Q: The target is a DUF5615 domain-containing protein from Hyphomicrobiales: MKAPAAHLVFLLDASAPESVALALEKAGHKAIRHSNVLADGATDIVVCETALANGAILIAVDKDMKQLTKRFNPDQERFKKLSMIQIACNGVMASKRLEQALSIIEHEWAISRKKAASRLWFEIANHRMTTYR

The starting nanobody, numbered sequentially along its chain, is: EVQLVESGGGLVQPGRSLTLSCAASGFTDEVLQMGWYRQAPGKQRELVAAIGEGGTIYADSVKGRFTISRDNAKNSIYLQMNSLRPEDTALYYCARLVWSPSRSGRMVWGQGTQVTVSS

Backbone model:
């Protein structure tokens, strides 16, 4: 029996529920908890660099896309390559919504690796999912 | 389980340099990240520098002064610490973030090496 050929690596923001990390691991992916590698109160720059150093997709919990864009502005050079899954849905449903999204996320990630930008931003809302590049 | 052994700590005057070394031996799961952390008395352990597949990270307080490097042949990482300040005084730990299917992501720590910067 072989594991899936490609395992994605995710870095969970401090606010991400543990159930999300468990769902990722159940699906065969690696989930790095914020507390394993970052101090409380780490700056967004440090969070971004940690995700990039690990080849990881950042899991962020925030219903407001404008707030996330202010924190991780893709026009800034340091954030240009940061991939993100925005959990914008109800926190109780977060792990279930993520499970529903995983095959799409894996597909969109593969597309991103073939593109010059090489970045994926994926939004999971209560009733919709959106890819931004 | 992998064992991590730090060396190179000591007492130095402000403005001087030290190089820390960390050698790994024994069995290891997949290594995602290797790094240096420090803990000053009464404070929480904090990241100093790390290196992984995607690149390197430095805490803001050490950028431009400290450099992490690795030598895969010796299974070792290093921390070059230049322009040392009293605020750098701490117990410095080598650490690895490792991963396996059965145990998930976890940190493996060394015993620490003391760096004291004082006149």
């Amino acid at each position: 029996m072989k594991a899936p050929a490609a395992h994605l690596v995710f870095l969970l923001d401090a606010s991400a529920p543990e159930s999300v990390a468990l769902a990722l691991e159940k699906a065969g992916h690696k989930a790095i908890r914020h507390s394993n590698v970052l101090a409380d109160g780490a700056t967004d720059i440090v969070v971004c660099e940690t995700a990039l150093a690990n080849g990881a997709i950042l899991i962020a919990v925030d219903k407001d896309m404008k707030q996330l864009t202010k924190r991780f502005n893709p026009d800034q050079e340091r954030f240009k390559k940061l991939s993100m899954i925005q959990i914008a849905c109800n926190g109780v449903m977060a792990s279930k919504r993520l499970e529903q999204a995983l095959s799409i996320i894996e597909h969109e990630w593969a597309i991103s690796r073939k593109k010059a930008a090489s970045r994926l931003w994926f939004e999971i809302a209560n009733h919709r999912m959106t890819t931004y590049r | 389980e992998v064992q991590l052994v730090e060396s190179g700590g000591g007492l130095v005057q402000p403005g001087r340099s030290l190089t820390l070394s960390c050698a790994a031996s024994g069995f290891t799961d997949e290594v995602l990240q290797m790094g240096w952390y420090r803990q000053a008395p009464g404070k929480q352990r904090e990241l100093v520098a790390a290196i992984g597949e995607g690149g390197t990270i430095y805490a803001d307080s050490v950028k431009g002064r400290f450099t992490i490097s690795r030598d895969n042949a010796k299974n070792s990482i290093y921390l070059q610490m230049n322009s040392l300040r009293p605020e750098d005084t701490a117990l410095y730990y080598c650490a690895r973030l490792v991963w396996s299917p059965s145990r998930s992501g976890r940190m493996v720590w060394g015993q620490g090496t003391q760096v004291t910067v004082s006149s």

A: Every structure, gain, loss and tie described here is computed rather than measured.

Q: The first design puts glutamine in place of the binder's Trp99, a CDR3 residue resting against target Lys30. Does it bind better or worse?

A: Far worse, by prediction, so the starting sequence remains the baseline. No reliable pose emerges, but glutamine probably cannot replace the broad ring lying along the lysine's hydrocarbon stem.

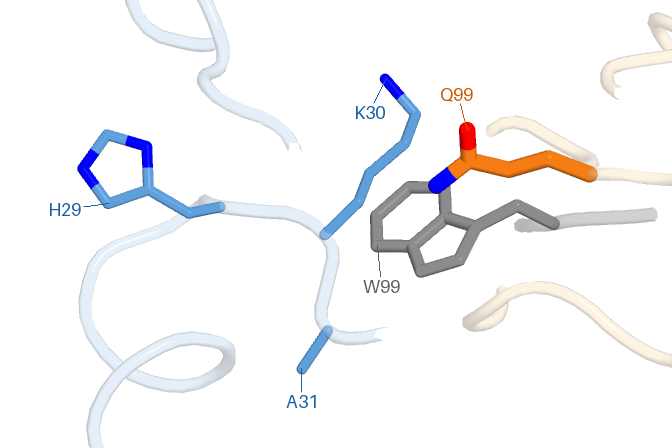
Glutamine in place of Trp99, overlaid on the earlier pose near target Lys30, with the old side chain gray, the new one orange and target residues blue. Here and below, any dashes link polar atoms that lie close in one sampled model; the text follows the consensus of the predictions, so the two can differ.

Q: How does arginine in place of Ile57, with threonine in place of Met107, compare? In CDR2, Ile57 touches target Glu49 and Ala53; in CDR3, Met107 touches target Asn36.

A: It probably underperforms the baseline by a wide margin. Its placement is uncertain. Both substitutions make hydrophobic positions more polar, which may hurt, but neither can be blamed alone.

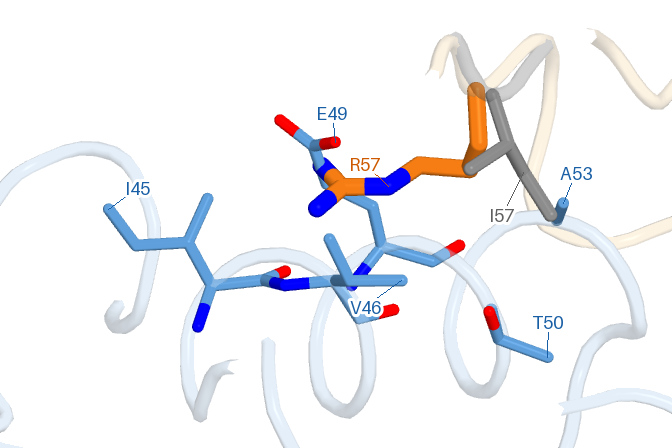
Arginine in place of Ile57, overlaid on the earlier pose near target Glu49, Thr50 and Ala53.

Q: Could arginine in place of Ser102, a CDR3 residue with no lasting target contact, alter the grip?

A: The predicted grip stays about the same, and serine is kept. Arginine finds no steady partner either, which likely explains the tie.

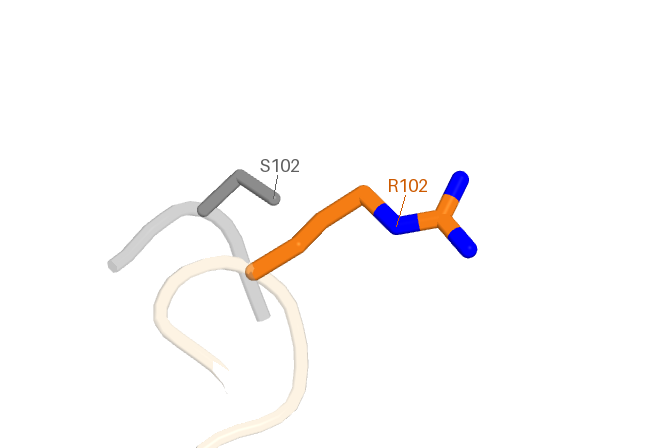
Arginine in place of Ser102, with no target residue near enough to show.

Q: In CDR3, Ser104 hydrogen-bonds to target Glu25 and Arg33, while Gly105 grazes target Asn36. Glycine in place of Ser104, with serine in place of Gly105: gain, loss or wash?

A: A predicted gain, and this becomes the baseline. Gly104 only brushes Glu25, but Ser105 hydrogen-bonds to the backbone of target Ala31. The binder's framework Tyr37 also now meets target Val37 and bonds to its backbone. These contacts may outweigh those lost, though the two substitutions' effects cannot be separated.

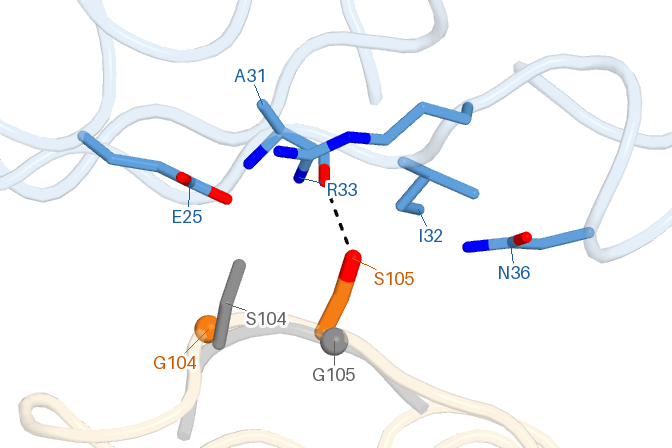
Glycine in place of Ser104 and serine in place of Gly105, near target Glu25, Ala31, Arg33 and Asn36.

Q: Is it a better binder with tyrosine in place of Glu30 and leucine in place of Met107? Glu30, in CDR1, forms a salt bridge with target Lys30, and Met107 lies against target Asn36.

A: No, it is predicted to be much poorer, and neither is kept. There is no dependable pose to inspect. Tyrosine lacks the charge for that salt bridge, a plausible cost, but the leucine could also contribute.

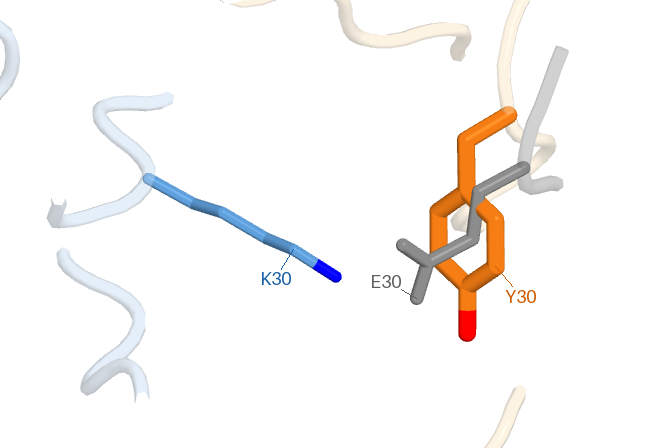
Tyrosine in place of Glu30, beside target Lys30.

Q: Does alanine in place of Gly52, a CDR2 residue just reaching target Ala53, weaken or strengthen binding?

A: It strengthens predicted binding and joins the baseline. Ala52 sits against target Ala53 and Asn54, so its added methyl group probably fills a small gap beside that helix.

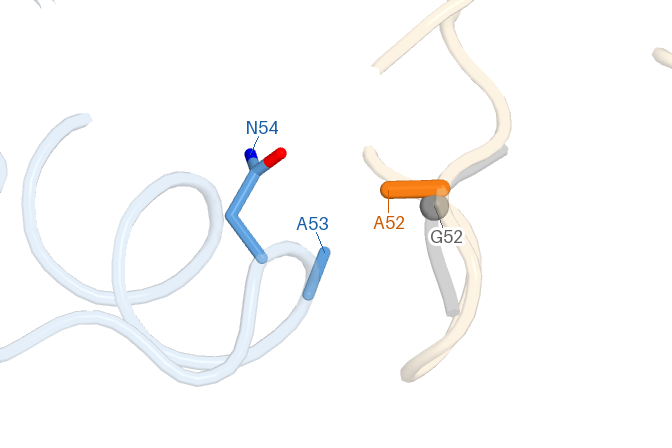
Alanine in place of Gly52, beside target Ala53 and Asn54.

Q: Is binding better or worse with valine in place of Ser105, which hydrogen-bonds to the backbone of target Ala31?

A: Better; predicted binding improves, and valine is carried forward. The hydrogen bond goes, but Val105 nestles against target Lys30, Ala31 and Ile32. Binder Leu47 gains contact with target Leu38, and binder Met107 shifts from target Asn36 to Val37. This strand seems to reward a compact nonpolar cover more than a single polar bond.

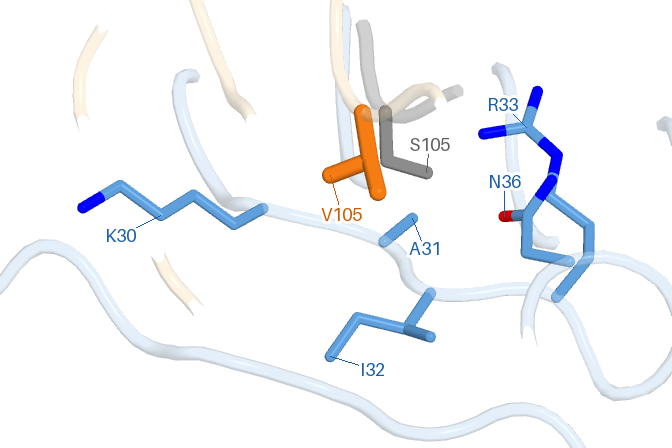
Valine in place of Ser105, near target Lys30, Ala31 and Ile32.

Q: How does valine in place of Ile57 compare? The isoleucine now touches target Glu49, Thr50 and Ala53.

A: It probably matches the baseline, which keeps isoleucine. Valine retains only the Glu49 contact, suggesting that a smaller nonpolar side chain is enough against this helix.

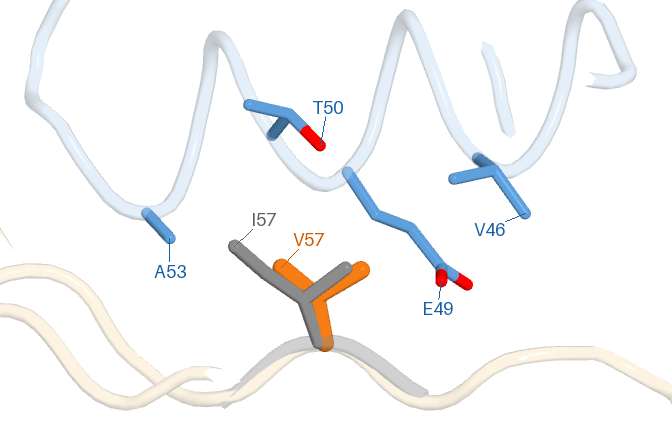
Valine in place of Ile57, near target Glu49, Thr50 and Ala53.

Q: Could proline in place of Gly54 change the grip? This CDR2 glycine shares a backbone-to-backbone hydrogen bond with target Ala53.

A: Yes, the modelled grip loosens sharply, so glycine stays. Pro54 leans on target Asn54, and binder Gly55 takes over the bond to Ala53. Binder Gln44 and Leu47 lose their packing against target Asp40 and Leu38, respectively, while binder Asp60 comes near the similarly charged target Glu49. Proline has no backbone amide hydrogen and restricts the loop's shape, which may shift the whole binder.

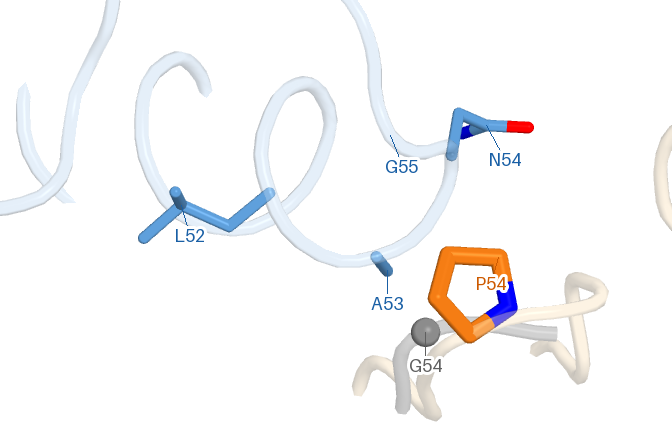
Proline in place of Gly54, near target Leu52, Ala53 and Asn54.

Q: Take proline in place of Gly54 together with tryptophan in place of Val105. The glycine bonds to target Ala53, and the valine covers target Lys30 through Ile32. Gain, loss or wash?

A: A large predicted loss, leaving the baseline unchanged. The pose is unresolved. Proline alone already does badly, so this says little about whether tryptophan fits.

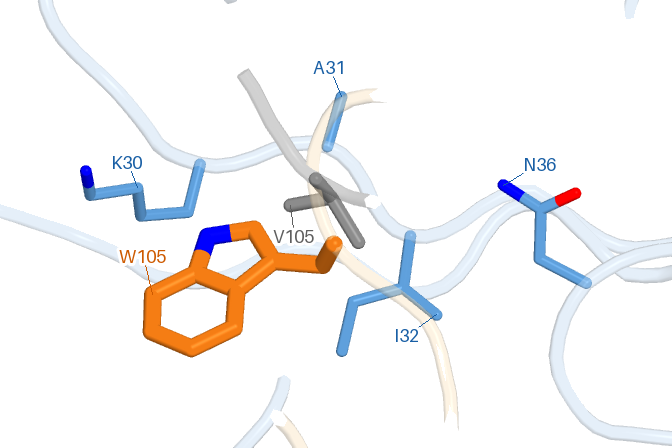
Tryptophan in place of Val105, near target Lys30, Ala31, Ile32 and Asn36.

Q: Does tyrosine in place of Leu32, a CDR1 residue touching target Lys30, make a better binder?

A: No, a poorer one by prediction, so leucine remains. Tyr32 touches target Val9 and Lys30 and hydrogen-bonds to the lysine, but binder Ala52 loses target Asn54. The larger ring may disturb the neighboring fit, although the contacts alone do not clearly explain the drop.

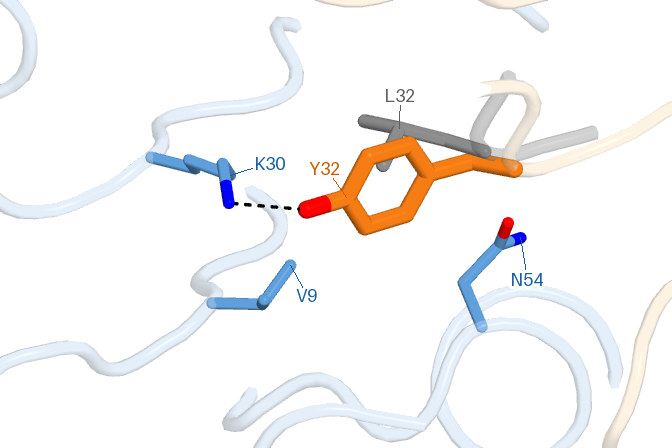
Tyrosine in place of Leu32, near target Val9, Lys30 and Asn54.

Q: Is binding weaker or stronger with glutamate in place of Gly54, the backbone partner of target Ala53?

A: It is computed to be about equivalent, and the baseline stands. Glu54 preserves the backbone bond, touches target Ala53 and Gly55, and forms a salt bridge with target Arg113. The position apparently has room for a side chain, but the cost of drawing the charges out of water may offset the new bridge.

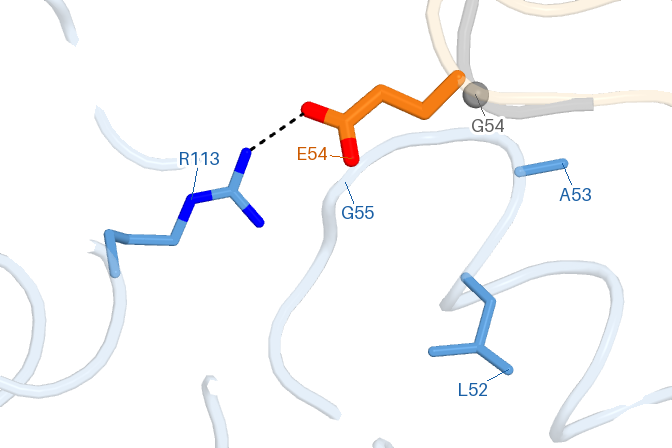
Glutamate in place of Gly54, near target Ala53, Gly55 and Arg113.

Q: What about proline in place of Ile57, with lysine in place of Gly104? Ile57 meets target Glu49, Thr50 and Ala53, and Gly104 skims target Glu25. Better or worse?

A: Neither; predicted binding is about the same, and the pair is not adopted. Pro57 keeps isoleucine's partners, and Lys104 rests against Glu25. That fits a preference for compact nonpolar residues at 57, though the two effects could be cancelling.

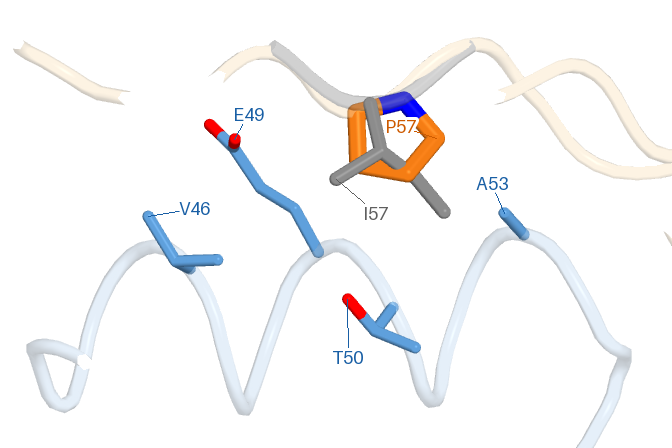
Proline in place of Ile57, near target Glu49, Thr50 and Ala53.

Q: How does glutamine in place of Ile57, against that same patch of helix, compare with the baseline?

A: It probably falls far short, so isoleucine stays. Gln57 touches target Glu49 and Thr50 and hydrogen-bonds to the threonine, but misses Ala53. Binder Gln44 and Leu47 also lose target Ala39 and Leu38, respectively. Since valine gives up Ala53 without evident harm, the likelier problem is a longer, polar side chain unsettling the fit.

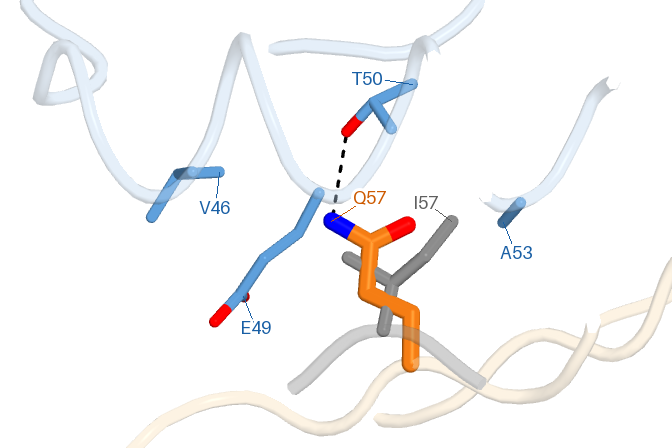
Glutamine in place of Ile57, near target Glu49, Thr50 and Ala53.

Q: Could phenylalanine in place of Leu97 affect the grip? This CDR3 leucine sits against target Ile32 and Val37.

A: Yes, the expected grip is much looser, and leucine is retained. Phe97 keeps both partners and adds target Asn36, but binder Gln44 loses its contacts with target Ala39 and Asp40, including a hydrogen bond to the Asp40 backbone. The bulkier ring may prop the framework away from that loop.

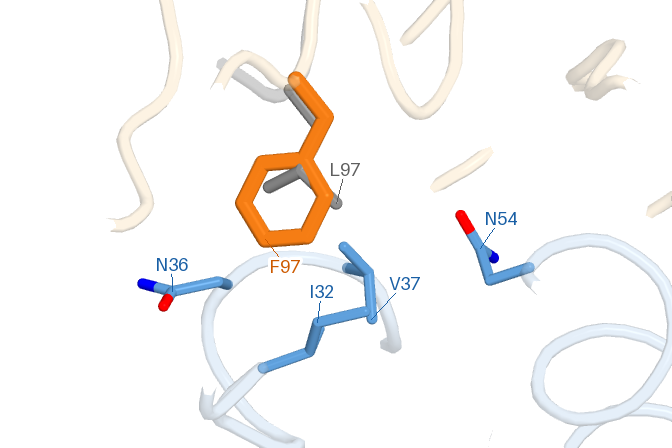
Phenylalanine in place of Leu97, near target Ile32, Asn36 and Val37.

Q: Which design ranks highest overall?

A: The one with alanine in place of Gly52, glycine in place of Ser104 and valine in place of Gly105, predicted to bind far better than the start: EVQLVESGGGLVQPGRSLTLSCAASGFTDEVLQMGWYRQAPGKQRELVAAIAEGGTIYADSVKGRFTISRDNAKNSIYLQMNSLRPEDTALYYCARLVWSPSRGVRMVWGQGTQVTVSS

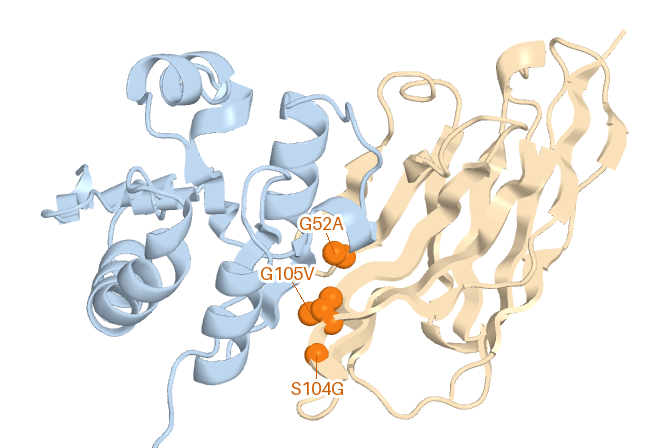
The whole final complex, with the target pale blue, the binder pale orange and side chains that differ from the start as orange spheres.

Q: What does this target want from a binder?

A: The predictions favor closely fitting nonpolar side chains: binder Val105 on the target's Lys30 to Ile32 strand, Leu97 against target Ile32 and Val37, and Ala52 plus a compact residue at 57 along the helix bearing Ala53. Around target Lys30, they favor binder Trp99 and Leu32. Binder Glu30 bridges to that lysine and Met107 touches target Val37, though neither is varied alone.

The confidently modelled interface also uses the framework: binder Tyr37, Leu47 and Gln44 hold the target's Val37 to Asp40 stretch. Binder Gln33, Asp60 and Lys63 add polar links to target Asn54, Thr43 and Glu49, respectively.

The predictions favor keeping the backbone bond from binder position 54, and disfavor proline there, glutamine at 57 or 99, tyrosine at 32 and phenylalanine at 97. An extra local contact seems worth little if it unseats the binder elsewhere.